# Editing a minibinder against a DsrE/DsrF-like protein

The target was a bacterial DsrE/DsrF-like family protein.

Target sequence: MKILSIVETAYRATLEEQDDTILWLNHVLKNAGADISLLLCGSAVNYAARGQDATGLAFGARRQVHPPALDKDLDKMIGVGVTVYAVTEDMHDCGLAQDDVIGGLTLLARAEIPALFDRFDQVWHW

Starting minibinder: QRRRRRRRLRRFLRNLEQAYELLMELFEERAREDGDSETEEALKEILEEVEEIMDRFEELLEEQ

Backbone model:
């Protein structure tokens, strides 16, 4: 059973911890043997912004002096075989150049999303 | 908007429930492969953490 988890909103107000929870849970599912892929769209493409590449870049704006750990969480997920898609138009809308994000993403044009959905048995929208 | 937030919380909780059920199925499969007690304990801790998160979302929904 192939599952696509879609995340389209980052930094949810009163549930700020949800971003971390979403990634953690999908990572755990993958390690348990689930066939999980991730789609980052909308503001959630910011999950992939490099904290390190923005020692100035992401840092100019982000921190209470701690870079976002979400990019490291995504690196680990990619490392264990999770395909992470990111929508290029949404990256542009968020001001992210390709050099601003982690490597290993599968970049996707918005027009390609319908074909992507046909490759999965379930879609979980977070 | 309170209604939109409640809808998002319900969706999140539903996804948590689906994830919990899938984890239980996958862990049961690992147990049939003769997993040791340390692995079984680690998997149990994961399920307990998901339950705790689900309880927190249920509380948030009660407040809405």
């Amino acid at each position: 059973m192939k599952i696509l988890s879609i995340v389209e909103t980052a930094y949810r107000a009163t549930l700020e911890e949800q971003d971390d929870t979403i990634l953690w849970l999908n990572h755990v599912l993958k390690n348990a043997g689930a066939d999980i892929s991730l789609l980052l769209c909308g503001s959630a493409v910011n999950y992939a912004a490099r904290g390190q590449d923005a020692t100035g870049l992401a840092f100019g704006a982000r921190r209470q002096v701690h870079p976002p750990a979400l990019d490291k969480d995504l690196d680990k997920m990619i490392g264990v075989g999770v395909t992470v898609y990111a929508v290029t138009e949404d990256m542009h809308d968020c001001g992210l150049a390709q050099d601003d994000v982690i490597g290993g993403l599968t970049l996707l044009a918005r027009a390609e999303i319908p074909a992507l959905f046909d490759r999965f048995d379930q879609v979980w929208h977070w | 908007q309170r209604r939109r937030r409640r809808r998002r919380l319900r969706r999140f909780l539903r996804n948590l429930e689906q994830a919990y059920e899938l984890l239980m199925e996958l862990f049961e499969e690992r147990a049939r492969e003769d997993g040791d007690s340390e692995t079984e304990e680690a998997l149990k801790e994961i399920l307990e953490e998901v339950e705790e998160i689900m309880d927190r979302f249920e509380e948030l929904l009660e407040e809405q």

Every structure and every effect on binding here came from computer prediction, and none was measured.

## Step 1: R5K, F12Y and L16R

Predicted binding strength for the R5K, F12Y, L16R variant was far below that of the starting design, our first lead. The binder shifted, and K5 lacked R5's hydrogen bond to target T14. F12 had nestled among target Q18, T21, I22 and W126, but Y12 kept only W126. R16 put a charge where leucine had grazed the target's hydrophobic L25 and W126, which may have contributed.

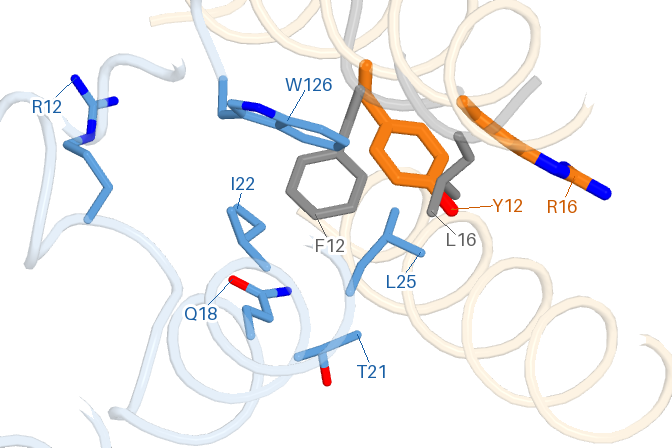
F12Y and L16R near target Q18, T21, I22, L25 and W126, with old side chains gray, new ones orange and target residues blue. These views use one predicted model apiece and draw its polar contacts as dashes; the text goes by what most predictions agree on, which may be fewer bonds.

## Step 2: N15W, L16I and L23W

With N15W, L16I and L23W, modelled binding diminished sharply. The binder could not be placed reliably, leaving no new contacts to read. N15 had hydrogen-bonded to the backbone of target H125, and L23 had rested against target V28 and L29. Tryptophan may have been too bulky at either site.

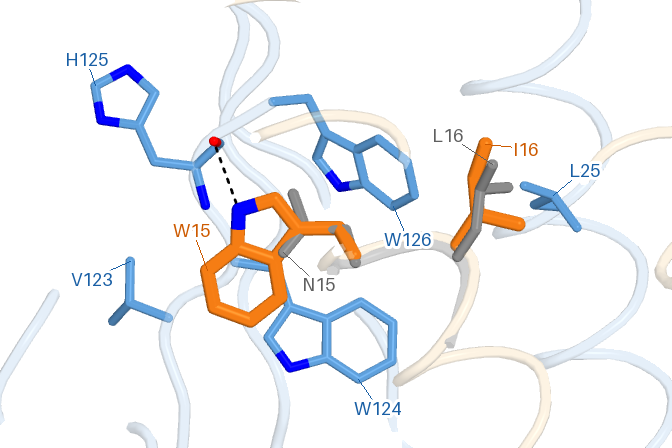
N15W and L16I beside target L25, W124, H125 and W126.

## Step 3: F12Y, N15P and F57N

The F12Y, N15P, F57N variant was predicted to lower affinity greatly. Y12 lost touch with target T21, while N57 replaced hydrophobic contact with a hydrogen bond to target Q18. Proline was the likeliest problem: it lacked N15's bond to the target's H125 backbone, and it tends to disrupt helices.

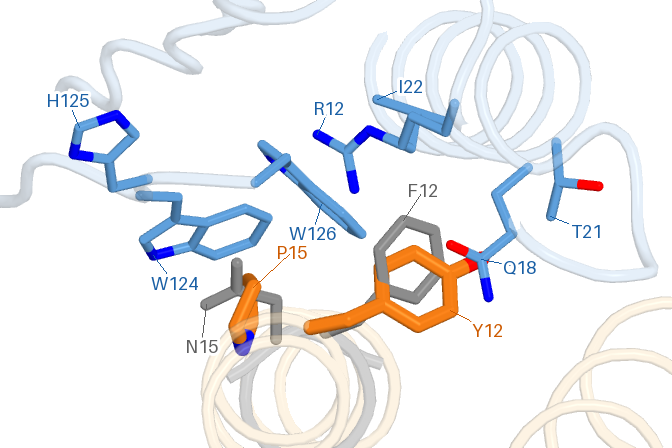
F12Y and N15P with target Q18, T21, I22, H125 and W126.

## Step 4: Q18R and E49R

The bottom line on Q18R with E49R was improved predicted binding. Binder position 18 still lay against target W124, and position 49 against target W24, so the contacts alone did not explain the gain. Arginine can stack its charged end on a tryptophan ring, which might have helped at either position. Both edits were carried into the current lead.

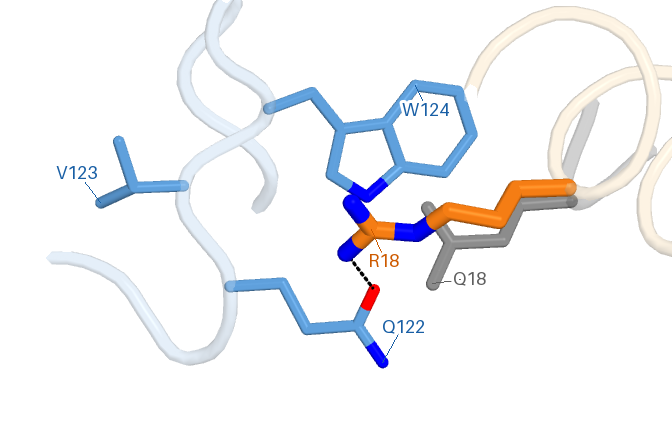
Q18R beside target Q122, V123 and W124.

## Step 5: F12Y, L16A and R30W

With F12Y, L16A and R30W included, the binder was expected to track the current lead closely. Y12 retained target Q18, I22 and W126, A16 remained at the fringe, and W30 gave up R30's hydrogen bond to the target's N31 backbone. The edits were not kept, but they suggested that F12Y alone had not caused the earlier drops.

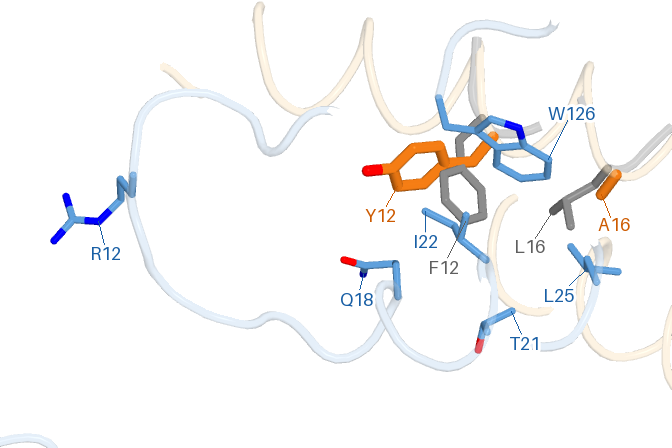
F12Y and L16A near target Q18, T21, I22, L25 and W126.

## Step 6: R8Y, A19G and L43A

Computed binding strength for the R8Y, A19G, L43A variant was higher than for the current lead. R8 had made no lasting contact, whereas Y8 leaned against target R12 and Q18 and hydrogen-bonded to the latter. G19 only brushed target L25 and W124, where alanine had sat firmly, and position 43 stayed off the interface.

Binder L16 also settled against target W126, perhaps because the smaller residue at 19 let the helix adjust. No edit could be credited alone, and all three joined the current lead.

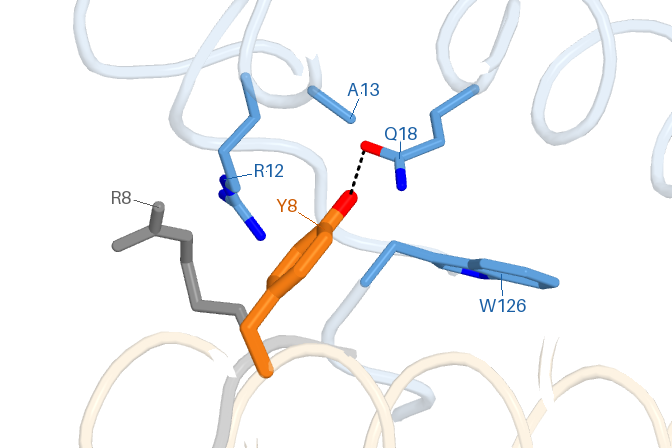
R8Y with target R12, A13, Q18 and W126.

## Step 7: R5M, E41A and V50L

The R5M, E41A, V50L mutant preserved predicted binding. M5 found target Y11, and the longer L50 reached target L25 as well as W24, while position 41 made no contact. The extra hydrophobic contact brought no evident benefit, and the current lead stayed.

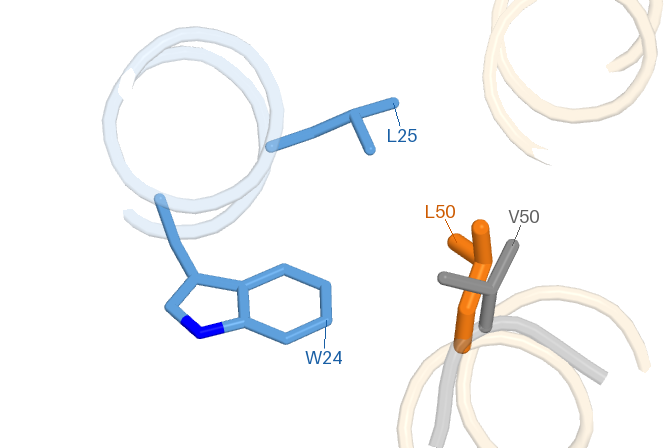
V50L next to target W24 and L25.

## Step 8: V50L and Q64L

V50L with Q64L was modelled as affinity-preserving and was not adopted. L50 met only target W24 this time, and the binder's last residue stayed clear of the target. Binder Y8 lost its hold on target R12 and Q18 at no apparent cost, casting doubt on how much those contacts mattered.

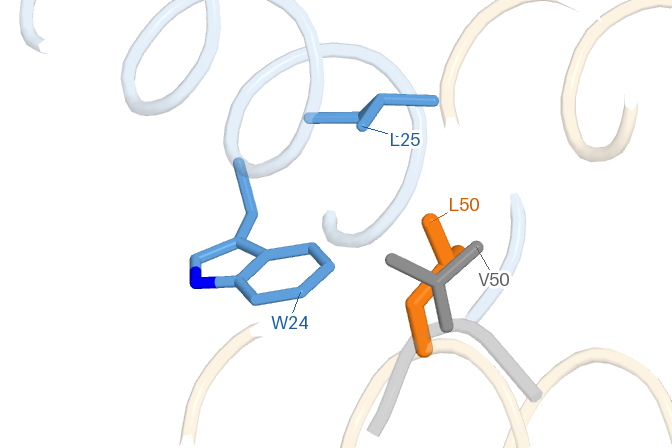
V50L alongside target W24 and L25.

## Step 9: F27Y, A31I and I46T

For F27Y, A31I and I46T, the verdict was essentially unchanged predicted binding. Y27 kept an aromatic ring against target A32, and position 31 remained out of contact. Threonine, branched like isoleucine but smaller and more polar, still reached target W24 and V28. The current lead stood.

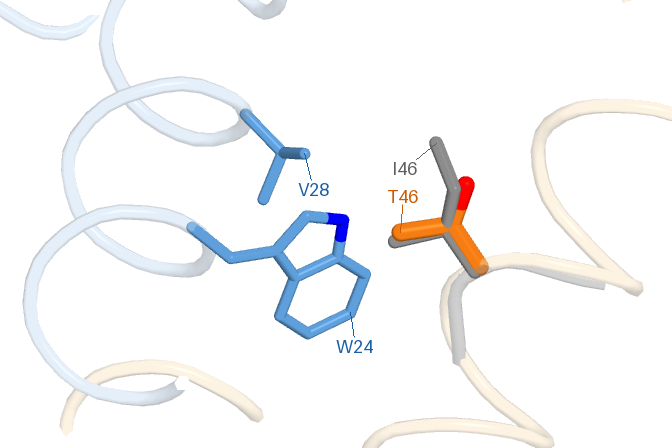
I46T against target W24 and V28.

## Step 10: R30M and V50L

A binder carrying R30M and V50L was expected to match the current lead, so neither edit was kept. M30 lost the hydrogen bond to the target's N31 backbone and merely skimmed A32, while L50 again reached target L25. As in step 5, that hydrogen bond looked dispensable.

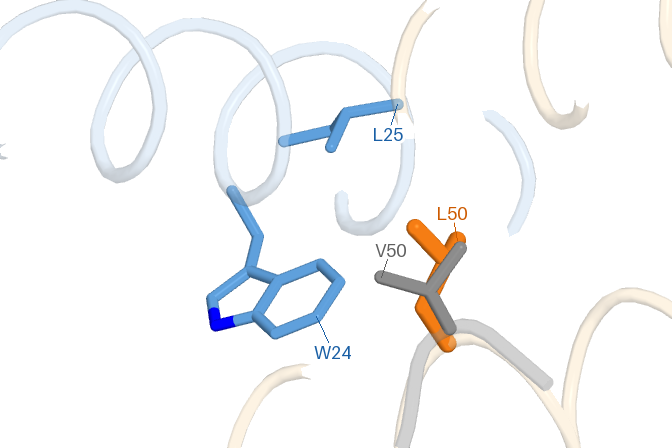
V50L with target W24 and L25.

## Step 11: F12H, L23K and F27R

Predicted binding strength with F12H, L23K and F27R fell far below the current lead's, and no trustworthy binding arrangement emerged. Each edit made a hydrophobic contact residue polar or charged. Lysine facing target V28 and L29, and arginine facing target A32, were probably poor matches for that nonpolar surface.

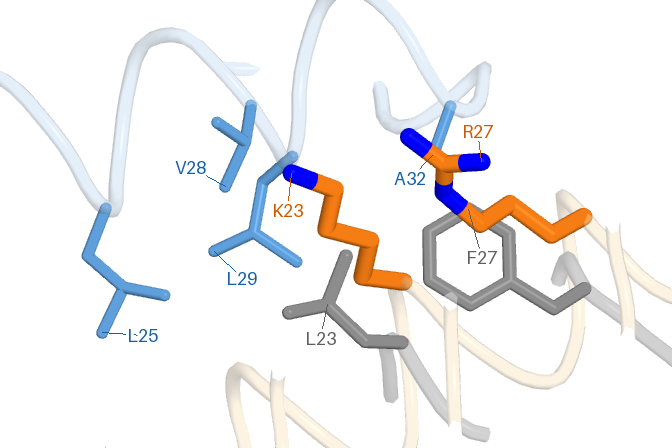
L23K and F27R, overlaid on the earlier design's pose, near target L25, V28, L29 and A32.

## Step 12: R11F, L23F and R56L

In the R11F, L23F, R56L mutant, modelled binding diminished greatly. R11 had lain along target H125 and hydrogen-bonded to its backbone, but F11 hardly reached it. F23 traded target V28 for A32, binder Y8 lost its contacts, and position 56 touched nothing on the target. The missing bond, a poorly fitting ring at 23, or both could have been responsible.

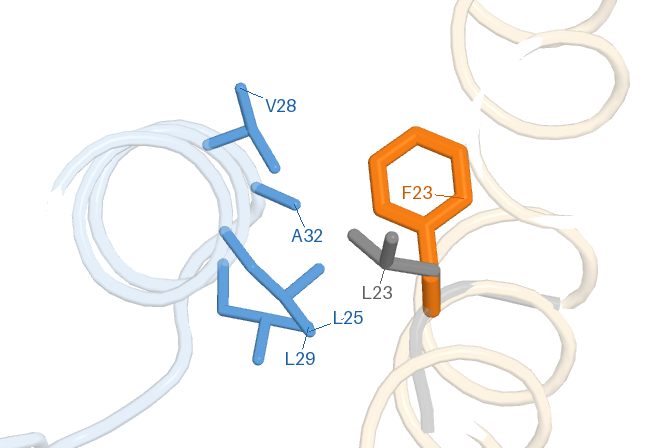
L23F among target L25, V28, L29 and A32.

## Step 13: F27Y and R30M

The F27Y, R30M variant was predicted to preserve affinity, leaving the current lead in place. Both new side chains rested against target A32, and the bond to target N31 was again absent. This end of the first helix seemed tolerant of such swaps.

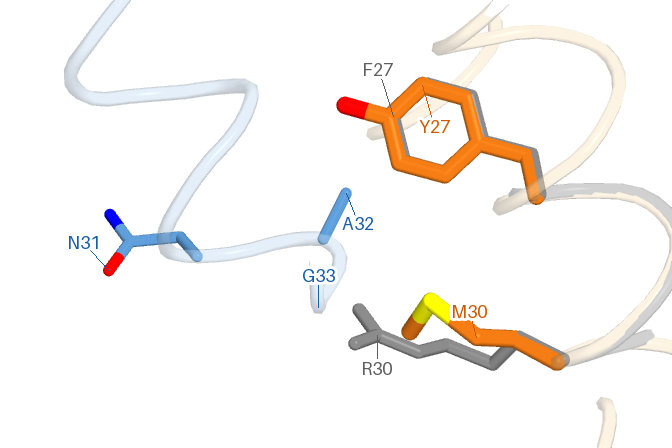
F27Y and R30M beside target N31, A32 and G33.

## Step 14: R11G, R18V and I53V

R11G, R18V and I53V added up to poorer predicted binding. Glycine abandoned target H125, V18 still touched target W124, and the shorter V53 lost target W24 and nearly lost T21. Removing R11 relieved a like-charge pairing with target R12, but the trimmed contacts apparently outweighed any benefit.

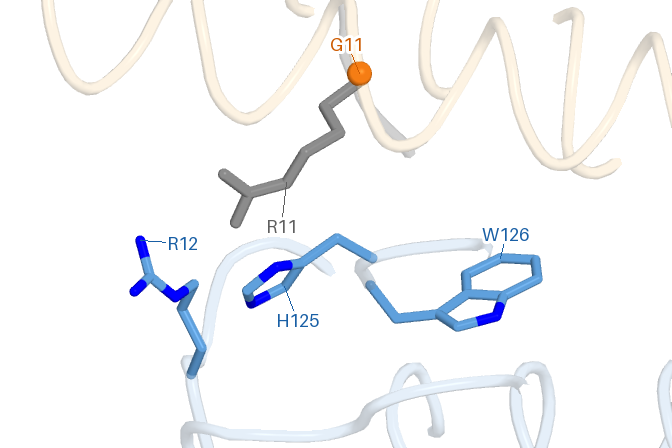
R11G near target R12, H125 and W126.

## Step 15: N15D and R18L

With N15D and R18L included, the binder was expected to underperform the current lead badly. L18 kept target W124 and D15 kept target W126, but the bond to the H125 backbone vanished. Aspartate is shaped like asparagine, yet it lacks the amide donor and carries a charge that is costly to bury. Losing R18 may also have mattered.

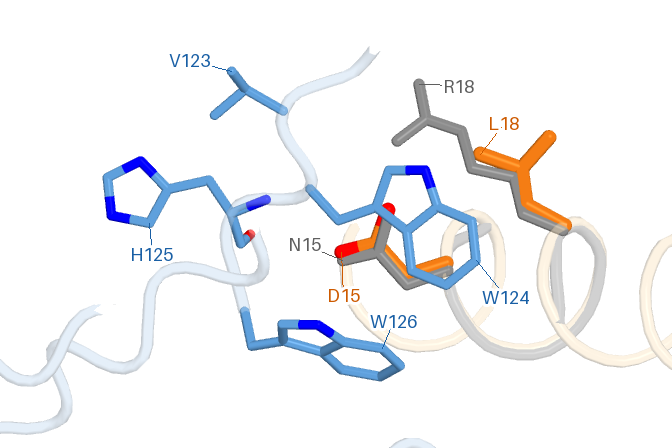
N15D and R18L with target V123, W124, H125 and W126.

## Step 16: I46T and F57N

Computed binding strength for the I46T, F57N variant was about level with the current lead, which stayed. T46 held target W24 but lost V28. F57 no longer made a stable contact in the lead, and N57 just grazed target Q18. That tolerance pointed further toward proline as the trouble in step 3.

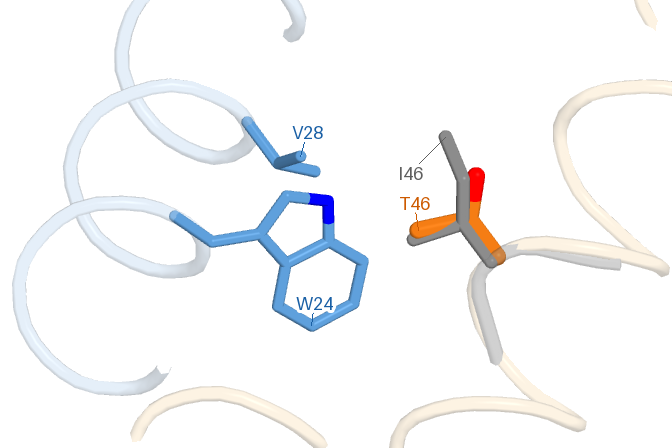
I46T near target W24 and V28.

## Step 17: N15D, L26R and L60V

Predicted binding dropped steeply for the N15D, L26R, L60V mutant, and its position on the target was uncertain. Besides repeating the aspartate swap, it put a long, charged side chain where L26 had covered target A32, G33 and A34. L60 had been out of contact, making its edit the least likely cause.

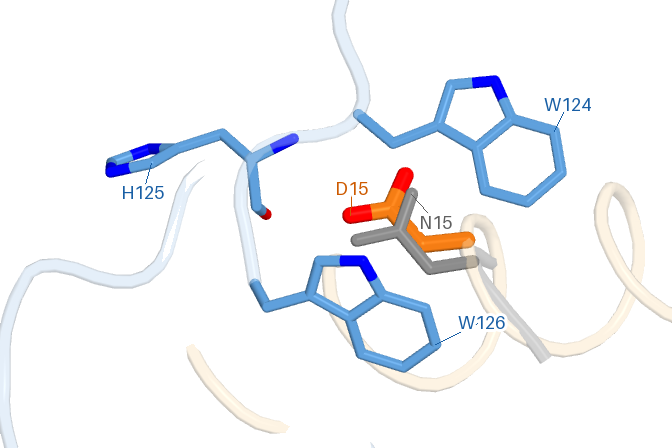
N15D, overlaid on the earlier design's pose, beside target W124, H125 and W126.

## Step 18: N15L, L16V and R49S

The N15L, L16V, R49S variant came out as affinity-lowering in the prediction. L15 added contact with target W124, V16 added target L25, and S49 still touched target W24. However, binder positions 11 and 15 both lost their bonds to the H125 backbone, and Y8 let go of target Q18. Hydrophobic contact seemed a poor substitute.

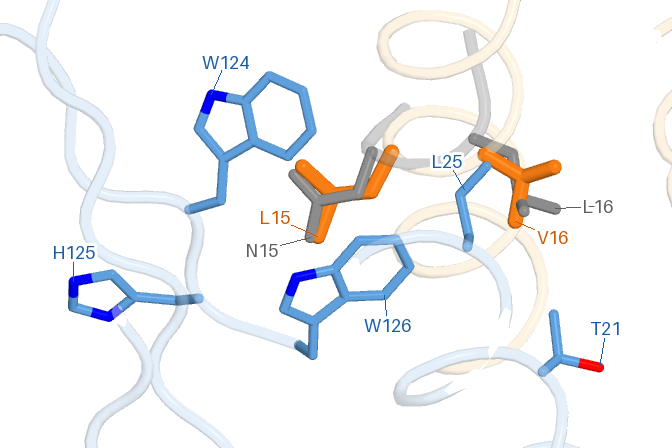
N15L and L16V among target T21, L25, W124, H125 and W126.

## Step 19: L9I and N15K

The bottom line on L9I with N15K was poorer predicted binding. Position 9 was off the interface before and after. K15 stretched across target W124, H125 and W126, yet neither it nor binder R11 bonded to the H125 backbone. This was the clearest hint that asparagine's precise reach mattered.

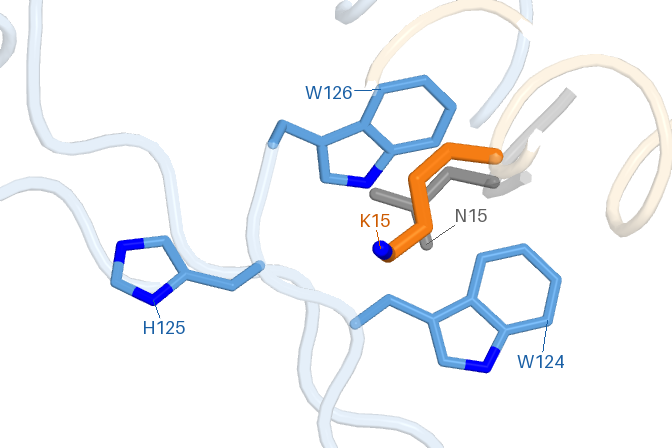
N15K beside target W124, H125 and W126.

## The final design

The best design overall came from step 6. It carried R8Y, Q18R, A19G, L43A and E49R, with a confidently modelled interface and better predicted binding than the start.

Final sequence: QRRRRRRYLRRFLRNLERGYELLMELFEERAREDGDSETEEAAKEILERVEEIMDRFEELLEEQ

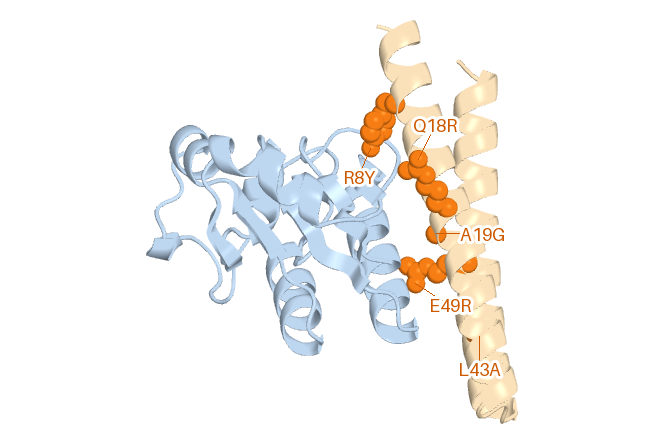
The final complex, with the target pale blue, the binder pale orange and the side chains that differ from the start as orange spheres.

## What this target wants

The predictions favored binder N15 and R11, both hydrogen-bonded to the target's H125 backbone. Every variant replacing either fared worse, although always alongside other edits.

They also favored a hydrophobic face on the first helix: an aromatic residue at 12 against target I22 and W126, L22 (never varied) against M1, L29 and W124, L23 against V28 and L29, and L26 over A32 to A34. On the second helix, positions 46, 49, 50 and 53 gathered around target W24. Arginines at 18 and 49, each beside a target tryptophan, helped as a pair, and Y8, G19 and A43 helped as a group.

Binder positions 27, 30, 46, 50 and 57 accepted some substitutions without predicted gain. The models argued against charges facing the hydrophobic patch, large rings at 23, and giving up the H125 backbone bonds for extra packing.